Client: The target is a rhodanese domain-containing protein from Alphaproteobacteria.

Target sequence: MSMTFSIGPAKLWRKIGTAPAPVIVDVRRPEDIEASNGLLPGSAARDPRDAETWTFERSTGPIVIVCEQGHERSQMAAAHLRARGLDACVLEGGYEAWRAATLPMIDRATALRIAPTSPSLWVTRRRPKIDRVACPWLIKRFIDPQARFLFVDPPNVPAVARESGAIPFDIEGVELSHEGERCSFDTMLKLFGLKNEPSLARLALIVRGADTARPDLAAEAVGLHAVSLGLSALSGDDDHGLLRHGFVVYDALFAWLRYAADERHNWPAKAA

Starting nanobody, numbered sequentially along the chain: EVQLVESGGGLVQAGGSLRLSCVASGIKIDGDLLAWYRQPPGNERDWVATIFLDKLIYADSVKGRFTVSRDNAKNTLYLQMNSLEPEDTATYYCWDSDENIWGQGTLVTVSS

This is the structural model for those sequences.
Amino acid sequence: MSMTFSIGPAKLWRKIGTAPAPVIVDVRRPEDIEASNGLLPGSAARDPRDAETWTFERSTGPIVIVCEQGHERSQMAAAHLRARGLDACVLEGGYEAWRAATLPMIDRATALRIAPTSPSLWVTRRRPKIDRVACPWLIKRFIDPQARFLFVDPPNVPAVARESGAIPFDIEGVELSHEGERCSFDTMLKLFGLKNEPSLARLALIVRGADTARPDLAAEAVGLHAVSLGLSALSGDDDHGLLRHGFVVYDALFAWLRYAADERHNWPAKAA
Amino acid sequence: EVQLVESGGGLVQAGGSLRLSCVASGIKIDGDLLAWYRQPPGNERDWVATIFLDKLIYADSVKGRFTVSRDNAKNTLYLQMNSLEPEDTATYYCWDSDENIWGQGTLVTVSS
């Protein structure tokens, strides 16, 4: 393991959407964040004046501190964390370098409207399958790594959402749901500003194919469908265990799309 | 060793009360999403109540009768059950979402 004091934007992007995920802390001033309307996927804002007291989830991976340009503000916060024995570095060139590299960003205005606080709490109907596993994966990997999920009987979903502020998804009548021929995963990608990222766009076709019985959309949809039903059958009433195992499937699919999609094992190429 | 251990179950008459405890060891539960579930005889496990940060969330069937709480200093999750009915008869389990661990359960039997 090598210690580095900075990480470039492209290298950080390759770590987003993986397990173990990087911890990304945005220490830009609130007014600068608001003005830019862009968030690094999976990032959370914190006040760097409190760096000595920040807490992190157990088994914290590398911590990446983001400021506007990668200068004093982020370097001081990272230094405080390193003094506490944490593995911390800065994003080289800060938010400005990320934007200049045209890397994916979360639409901040939409994120605040849908999920204004972190940790966010989300709710859907029990016995998650395909869409109701893919959506939590997207949320945890790209939107709010501290998100928590409730799986309740369908009649309870509206009341839980209303009474607790939990964000409902993939049920009839809510914003984060199926829209025409598209599934809830498609809707989330669109609303959070991620639909044009090439690997997520390809994953969306696979998820939609599996979730909406359209195997014509992607060859992998049949496989995802079968694996998803198998996980559901193995998990019984353990919806959260199902989610944990399902995340391995989505991590692997995304890694394949990102790094290995052209890899062949002597199968003939198909004509288009 | 990470464990959740429930206690406080027993036999009670309809209309009575019980308080269940779930003691965690090997982890700190502060900040975790914690829940109570129950499994009636011969049935699937049903969600009962959740505590997460300042949010206390209840299934409709127990709302107004059950109260979930926690004591971070004692590393313990509680379920206060009042106005018990025979349909509340079940094995009650505590669950820590962040660790995805379950306790072994404590049996509650409510007689008419």

Consultant: Every structure and outcome here is a computed prediction, not a laboratory measurement.

Client: What happens to binding if we go with F52W?

Consultant: It is predicted to improve, so we carry the mutation forward. In the binder's CDR2, Phe52 rests against the target's Pro119, Leu121 and Arg148. Tryptophan keeps those contacts and also reaches Ser120, probably because its larger ring covers more of this patch.

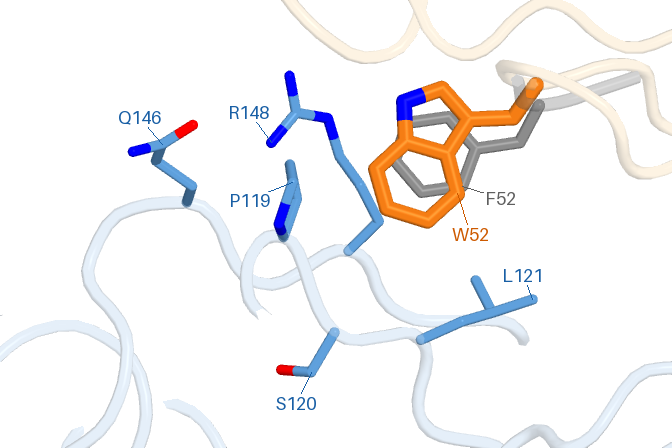
F52W beside the target's Pro119, Ser120, Leu121 and Arg148, with the old side chain gray, the new one orange and target residues blue. Only one of the repeated predictions is pictured each time, with dashes for its possible hydrogen bonds; the text follows the consensus of the predictions, so the two can differ.

Client: Rank L53Y against the best design so far: which binds more strongly?

Consultant: Neither; they look equivalent in the predictions, so Leu53 stays. This CDR2 leucine has no consistent partner in the current design, and tyrosine only grazes the target's Thr55. The position seems too peripheral for the ring to help.

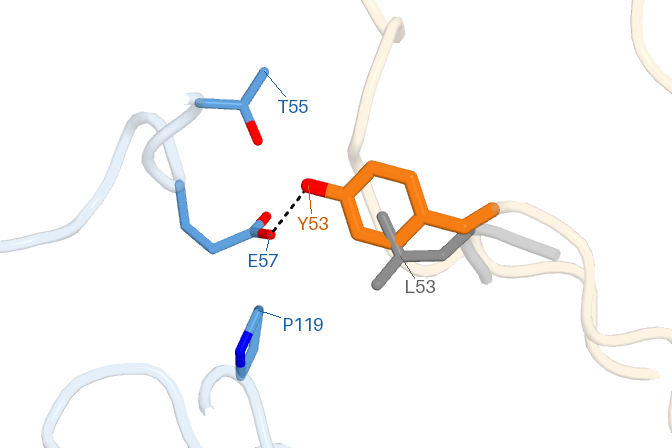
L53Y with the target's Thr55, Glu57 and Pro119.

Client: Evaluate K55H: better binder, worse binder, or equivalent?

Consultant: A much worse binder, by prediction. Lys55 in CDR2 hydrogen-bonds to the backbone of the target's Ser164, in a helix. With histidine, the nanobody cannot be placed reliably. A shorter, mostly neutral side chain may fail to reach that backbone.

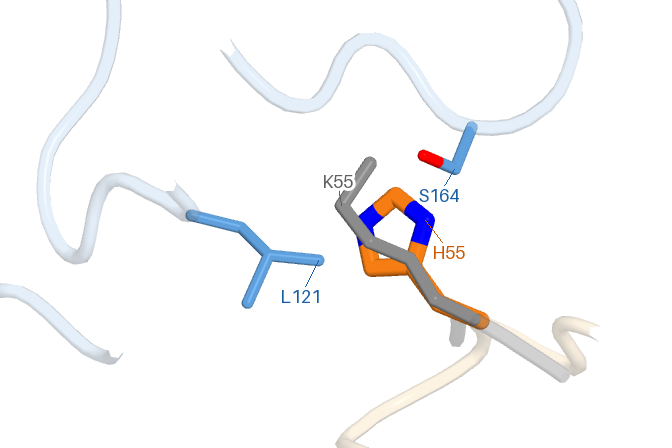
K55H with the target's Leu121 and Ser164.

Client: Tell me whether the D98S variant gains or loses affinity.

Consultant: It is expected to lose affinity. Asp98 in CDR3 forms a salt bridge with the target's Arg148, though it also lies near the like-charged Glu57. Serine finds no lasting partner, and the target's Arg58 loses its bonds to the binder's Lys28, Asp32 and Glu99. The aspartate may help hold that neighboring network in place.

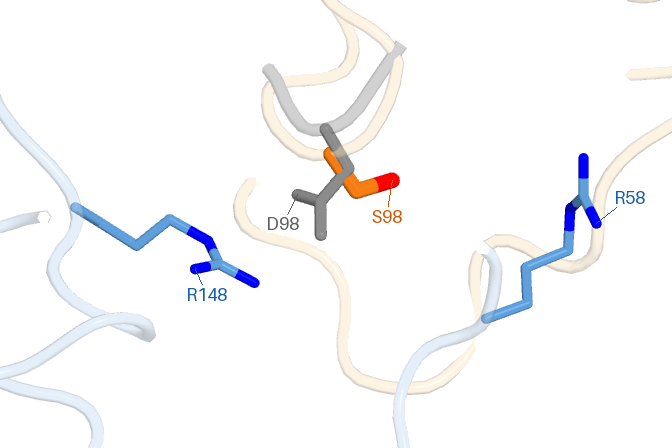
D98S with the target's Arg58 and Arg148.

Client: What does K28Y do to binding?

Consultant: Nothing really; predicted binding is roughly unchanged, and we keep Lys28. This CDR1 residue has a backbone hydrogen bond with the target's Arg58, while tyrosine makes no persistent contact. That bond alone apparently contributes little.

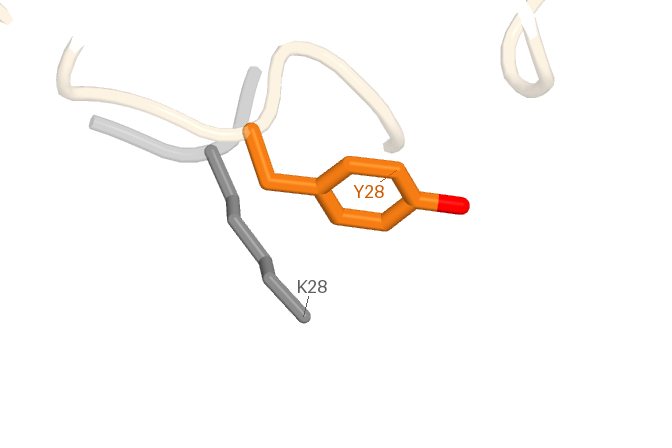
Close-up of K28Y, with no target residue near enough to be drawn.

Client: Which binds more strongly, D98Q or the best design so far?

Consultant: The best design so far, according to the predictions. Glutamine at this CDR3 position hydrogen-bonds to the target's Glu57 and Arg148 and leans against Arg58, but gives up the salt bridge. Since both neutral replacements fall short, I infer that negative charge matters beside these arginines, despite the nearby glutamate.

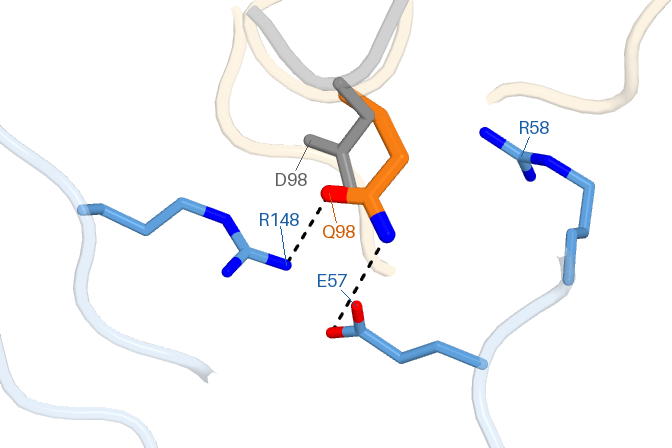
D98Q with the target's Glu57, Arg58 and Arg148.

Client: Is K55R a better binder, a worse one, or equivalent?

Consultant: It is modelled as worse. Arginine preserves both the positive charge and the hydrogen bond from CDR2 to the target's Ser164 backbone, so the contacts don't explain the drop. Lysine may simply fit this spot better than either histidine's ring or arginine's broad tip.

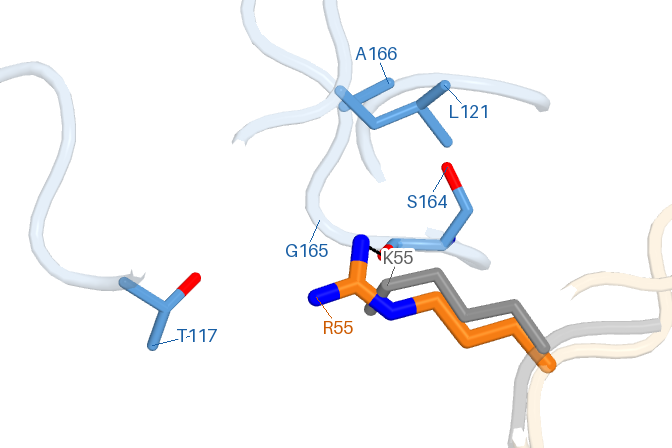
K55R with the target's Leu121, Ser164, Gly165 and Ala166.

Client: Does T50L gain or lose affinity?

Consultant: It loses a great deal of predicted affinity. Thr50 in CDR2 sits against Leu150 on a target strand, and with leucine no dependable binding arrangement emerges. A more hydrophobic residue might seem a natural partner for Leu150, but there may be no room for the extra bulk.

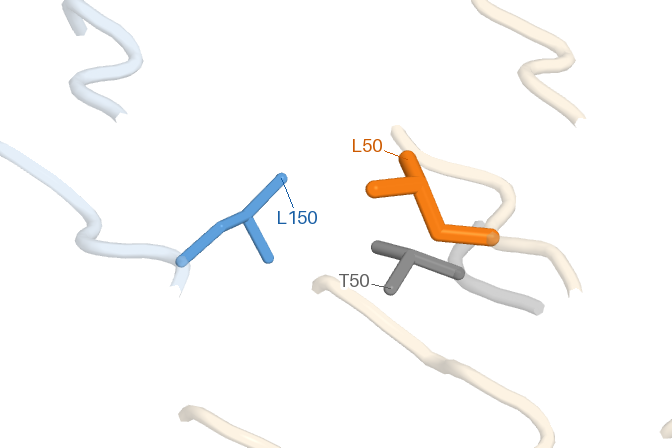
T50L with the target's Leu150.

Client: What happens if we go with I57T?

Consultant: Predicted binding gets much weaker. The binder's Ile57, in CDR2, lies against Val160 and Ser164 on a target helix. The threonine variant has no convincing placement. Threonine is similarly branched but smaller and polar, so it probably covers the valine poorly.

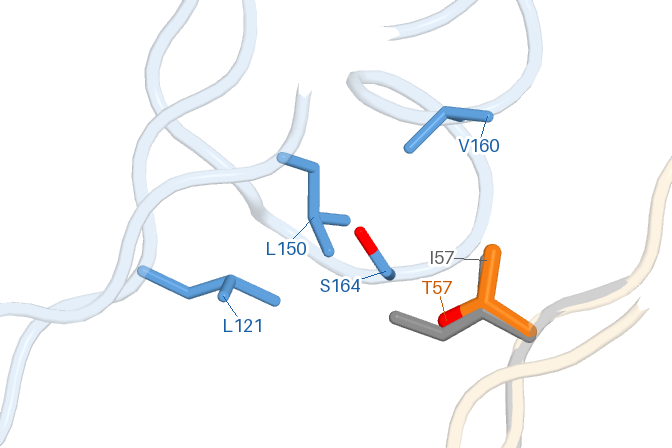
I57T, laid onto the earlier design's pose, with the target's Leu121, Leu150, Val160 and Ser164.

Client: Rank L33T/E99Y against the best design so far.

Consultant: The best design so far is predicted to bind far more strongly. Leu33 in CDR1 nestles against the target's Arg148, while Glu99 in CDR3 touches Arg58 and forms a salt bridge with it. The variant's position on the target is uncertain. It gives up both a hydrophobic side chain and a charge, and this round cannot separate their effects.

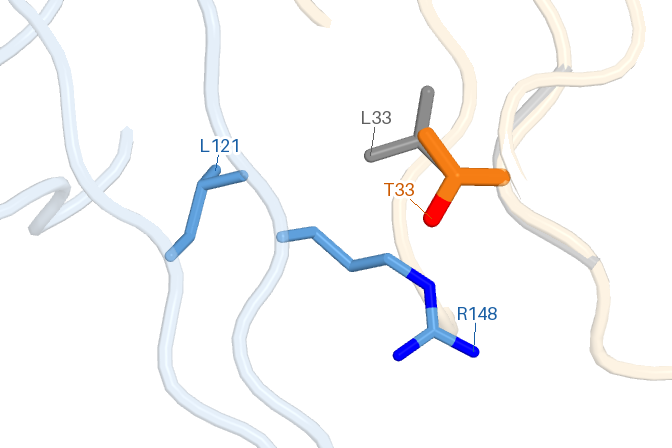
L33T, laid onto the earlier design's pose, with the target's Leu121 and Arg148.

Client: Evaluate L33D: better, worse, or equivalent?

Consultant: Far worse in the predictions, with no trustworthy bound structure. Aspartate could in principle pair with the target's Arg148, but arginine also offers a hydrocarbon stem and a flat face. Leu33 probably supplies nonpolar packing there, which a short, charged side chain cannot replace.

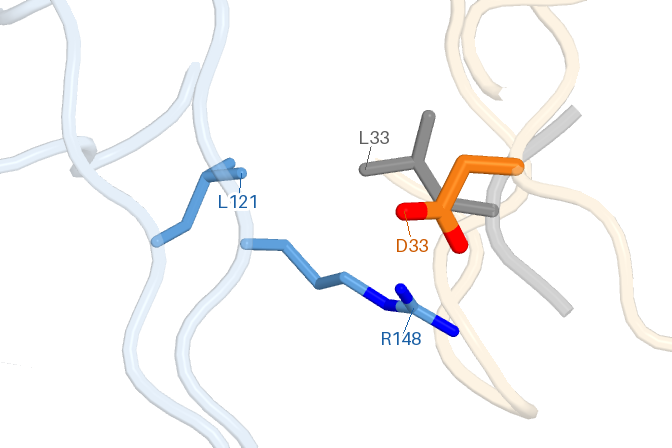
L33D with the target's Leu121 and Arg148.

Client: Tell me whether N100Q gains or loses affinity.

Consultant: It gains predicted affinity, and joins Trp52 in the best design so far. Asn100 in CDR3 rests against Arg244 on a target helix. Glutamine keeps that contact and adds a hydrogen bond, plausibly because its extra carbon brings the amide within reach. Elsewhere, a backbone hydrogen bond involving the binder's Arg45 shifts from the target's Arg126 to Arg127.

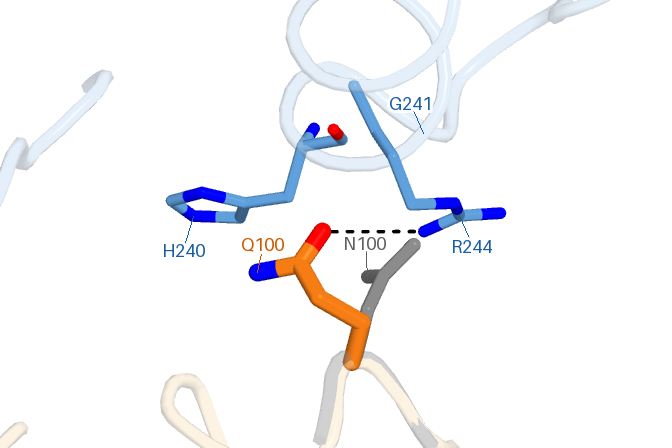
N100Q with the target's His240, Gly241 and Arg244.

Client: What happens to binding with A59N/W95L?

Consultant: It is predicted to improve greatly, so both mutations are kept. In CDR2, Ala59 brushes the target's Asn156, and asparagine lightly touches Asp153 as well. In CDR3, leucine meets the target's His240 as Trp95 does, but now the binder's Ser97 and Gln100 also contact that histidine, Ser97 with a hydrogen bond.

The binder's Tyr37 loses its hydrogen bond to His240, and Arg45 its backbone bond to the target's Arg127. An unfavorable approach between the binder's Asp46 and the target's Asp153 also disappears. The smaller leucine may let CDR3 settle around His240, but neither mutation appears alone, so the credit belongs to the pair.

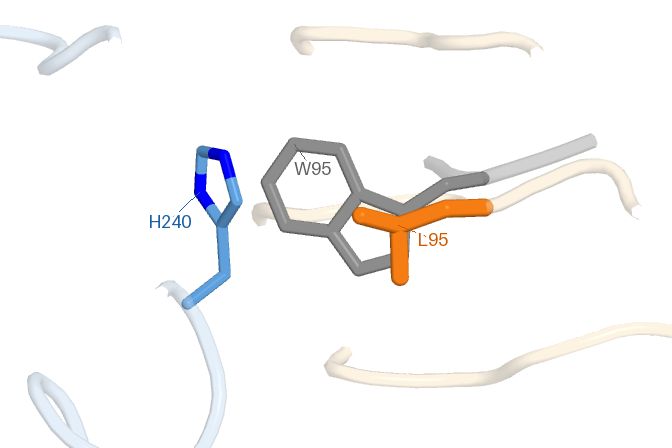
W95L with the target's His240.

Client: Which binds more strongly, L33V/I57L or the best design so far?

Consultant: The best design so far, by a wide predicted margin. The binder's Leu33 contacts the target's Arg148, and its Ile57 contacts Val160 and Ser164; the variant yields no reliable complex. Both replacements remain hydrophobic, so length or branching probably matters at one position or both.

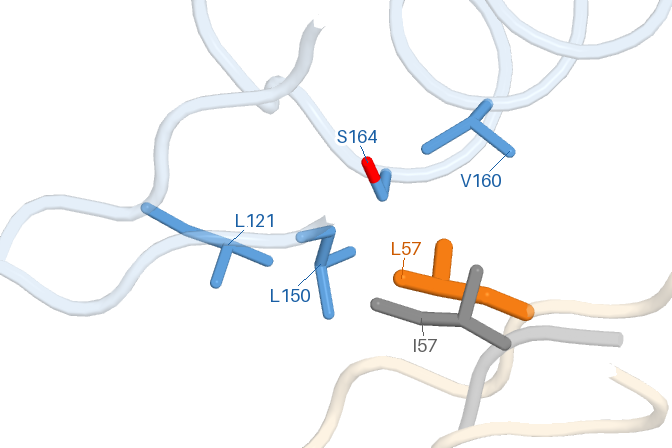
I57L with the target's Leu121, Leu150, Val160 and Ser164.

Client: Which design comes out best overall?

Consultant: The one carrying F52W/A59N/W95L/N100Q. It is predicted to bind far better than the starting nanobody, with a confidently modelled interface.

Its sequence is: EVQLVESGGGLVQAGGSLRLSCVASGIKIDGDLLAWYRQPPGNERDWVATIWLDKLIYNDSVKGRFTVSRDNAKNTLYLQMNSLEPEDTATYYCLDSDEQIWGQGTLVTVSS

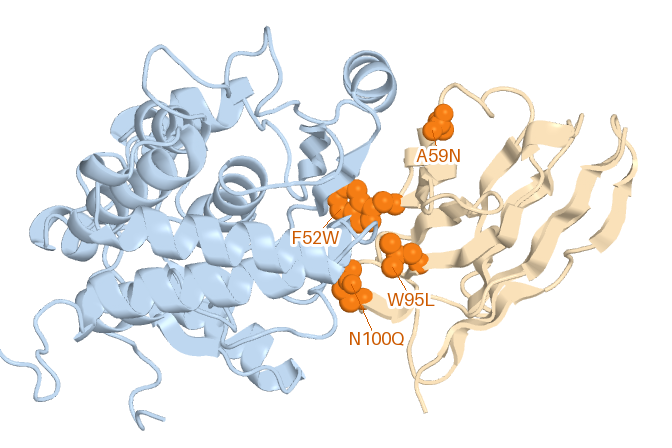
The whole final complex, with the target pale blue, the binder pale orange and the side chains that differ from the start as orange spheres.

Client: What does this target want from a binder?

Consultant: The predictions favor closely fitted side chains over the target's strands and the helix bearing Val160. On the binder, that means a large aromatic at Trp52 near Pro119 and Leu121, leucine at 33 against Arg148, compact Thr50 against Leu150, and isoleucine at 57 against Val160. Lys55 is preferred for reaching the Ser164 backbone.

They also favor acidic side chains facing the target's arginines, most clearly Asp98 opposite Arg148. The binder's Asp32 and Glu99 pair with Arg58, and its framework Glu44 with Arg126 and Arg127, though their individual contributions are untested. Around the target's His240 and Arg244, the preference is for Gln100's longer amide, and for Leu95 in combination with Asn59 elsewhere in the binder.

The predictions argue against neutralizing Asp98, putting an acid at 33, enlarging Thr50 or making Ile57 polar. Even conservative swaps such as K55R or L33V/I57L fare poorly, while tyrosine at binder position 28 or 53 makes little difference.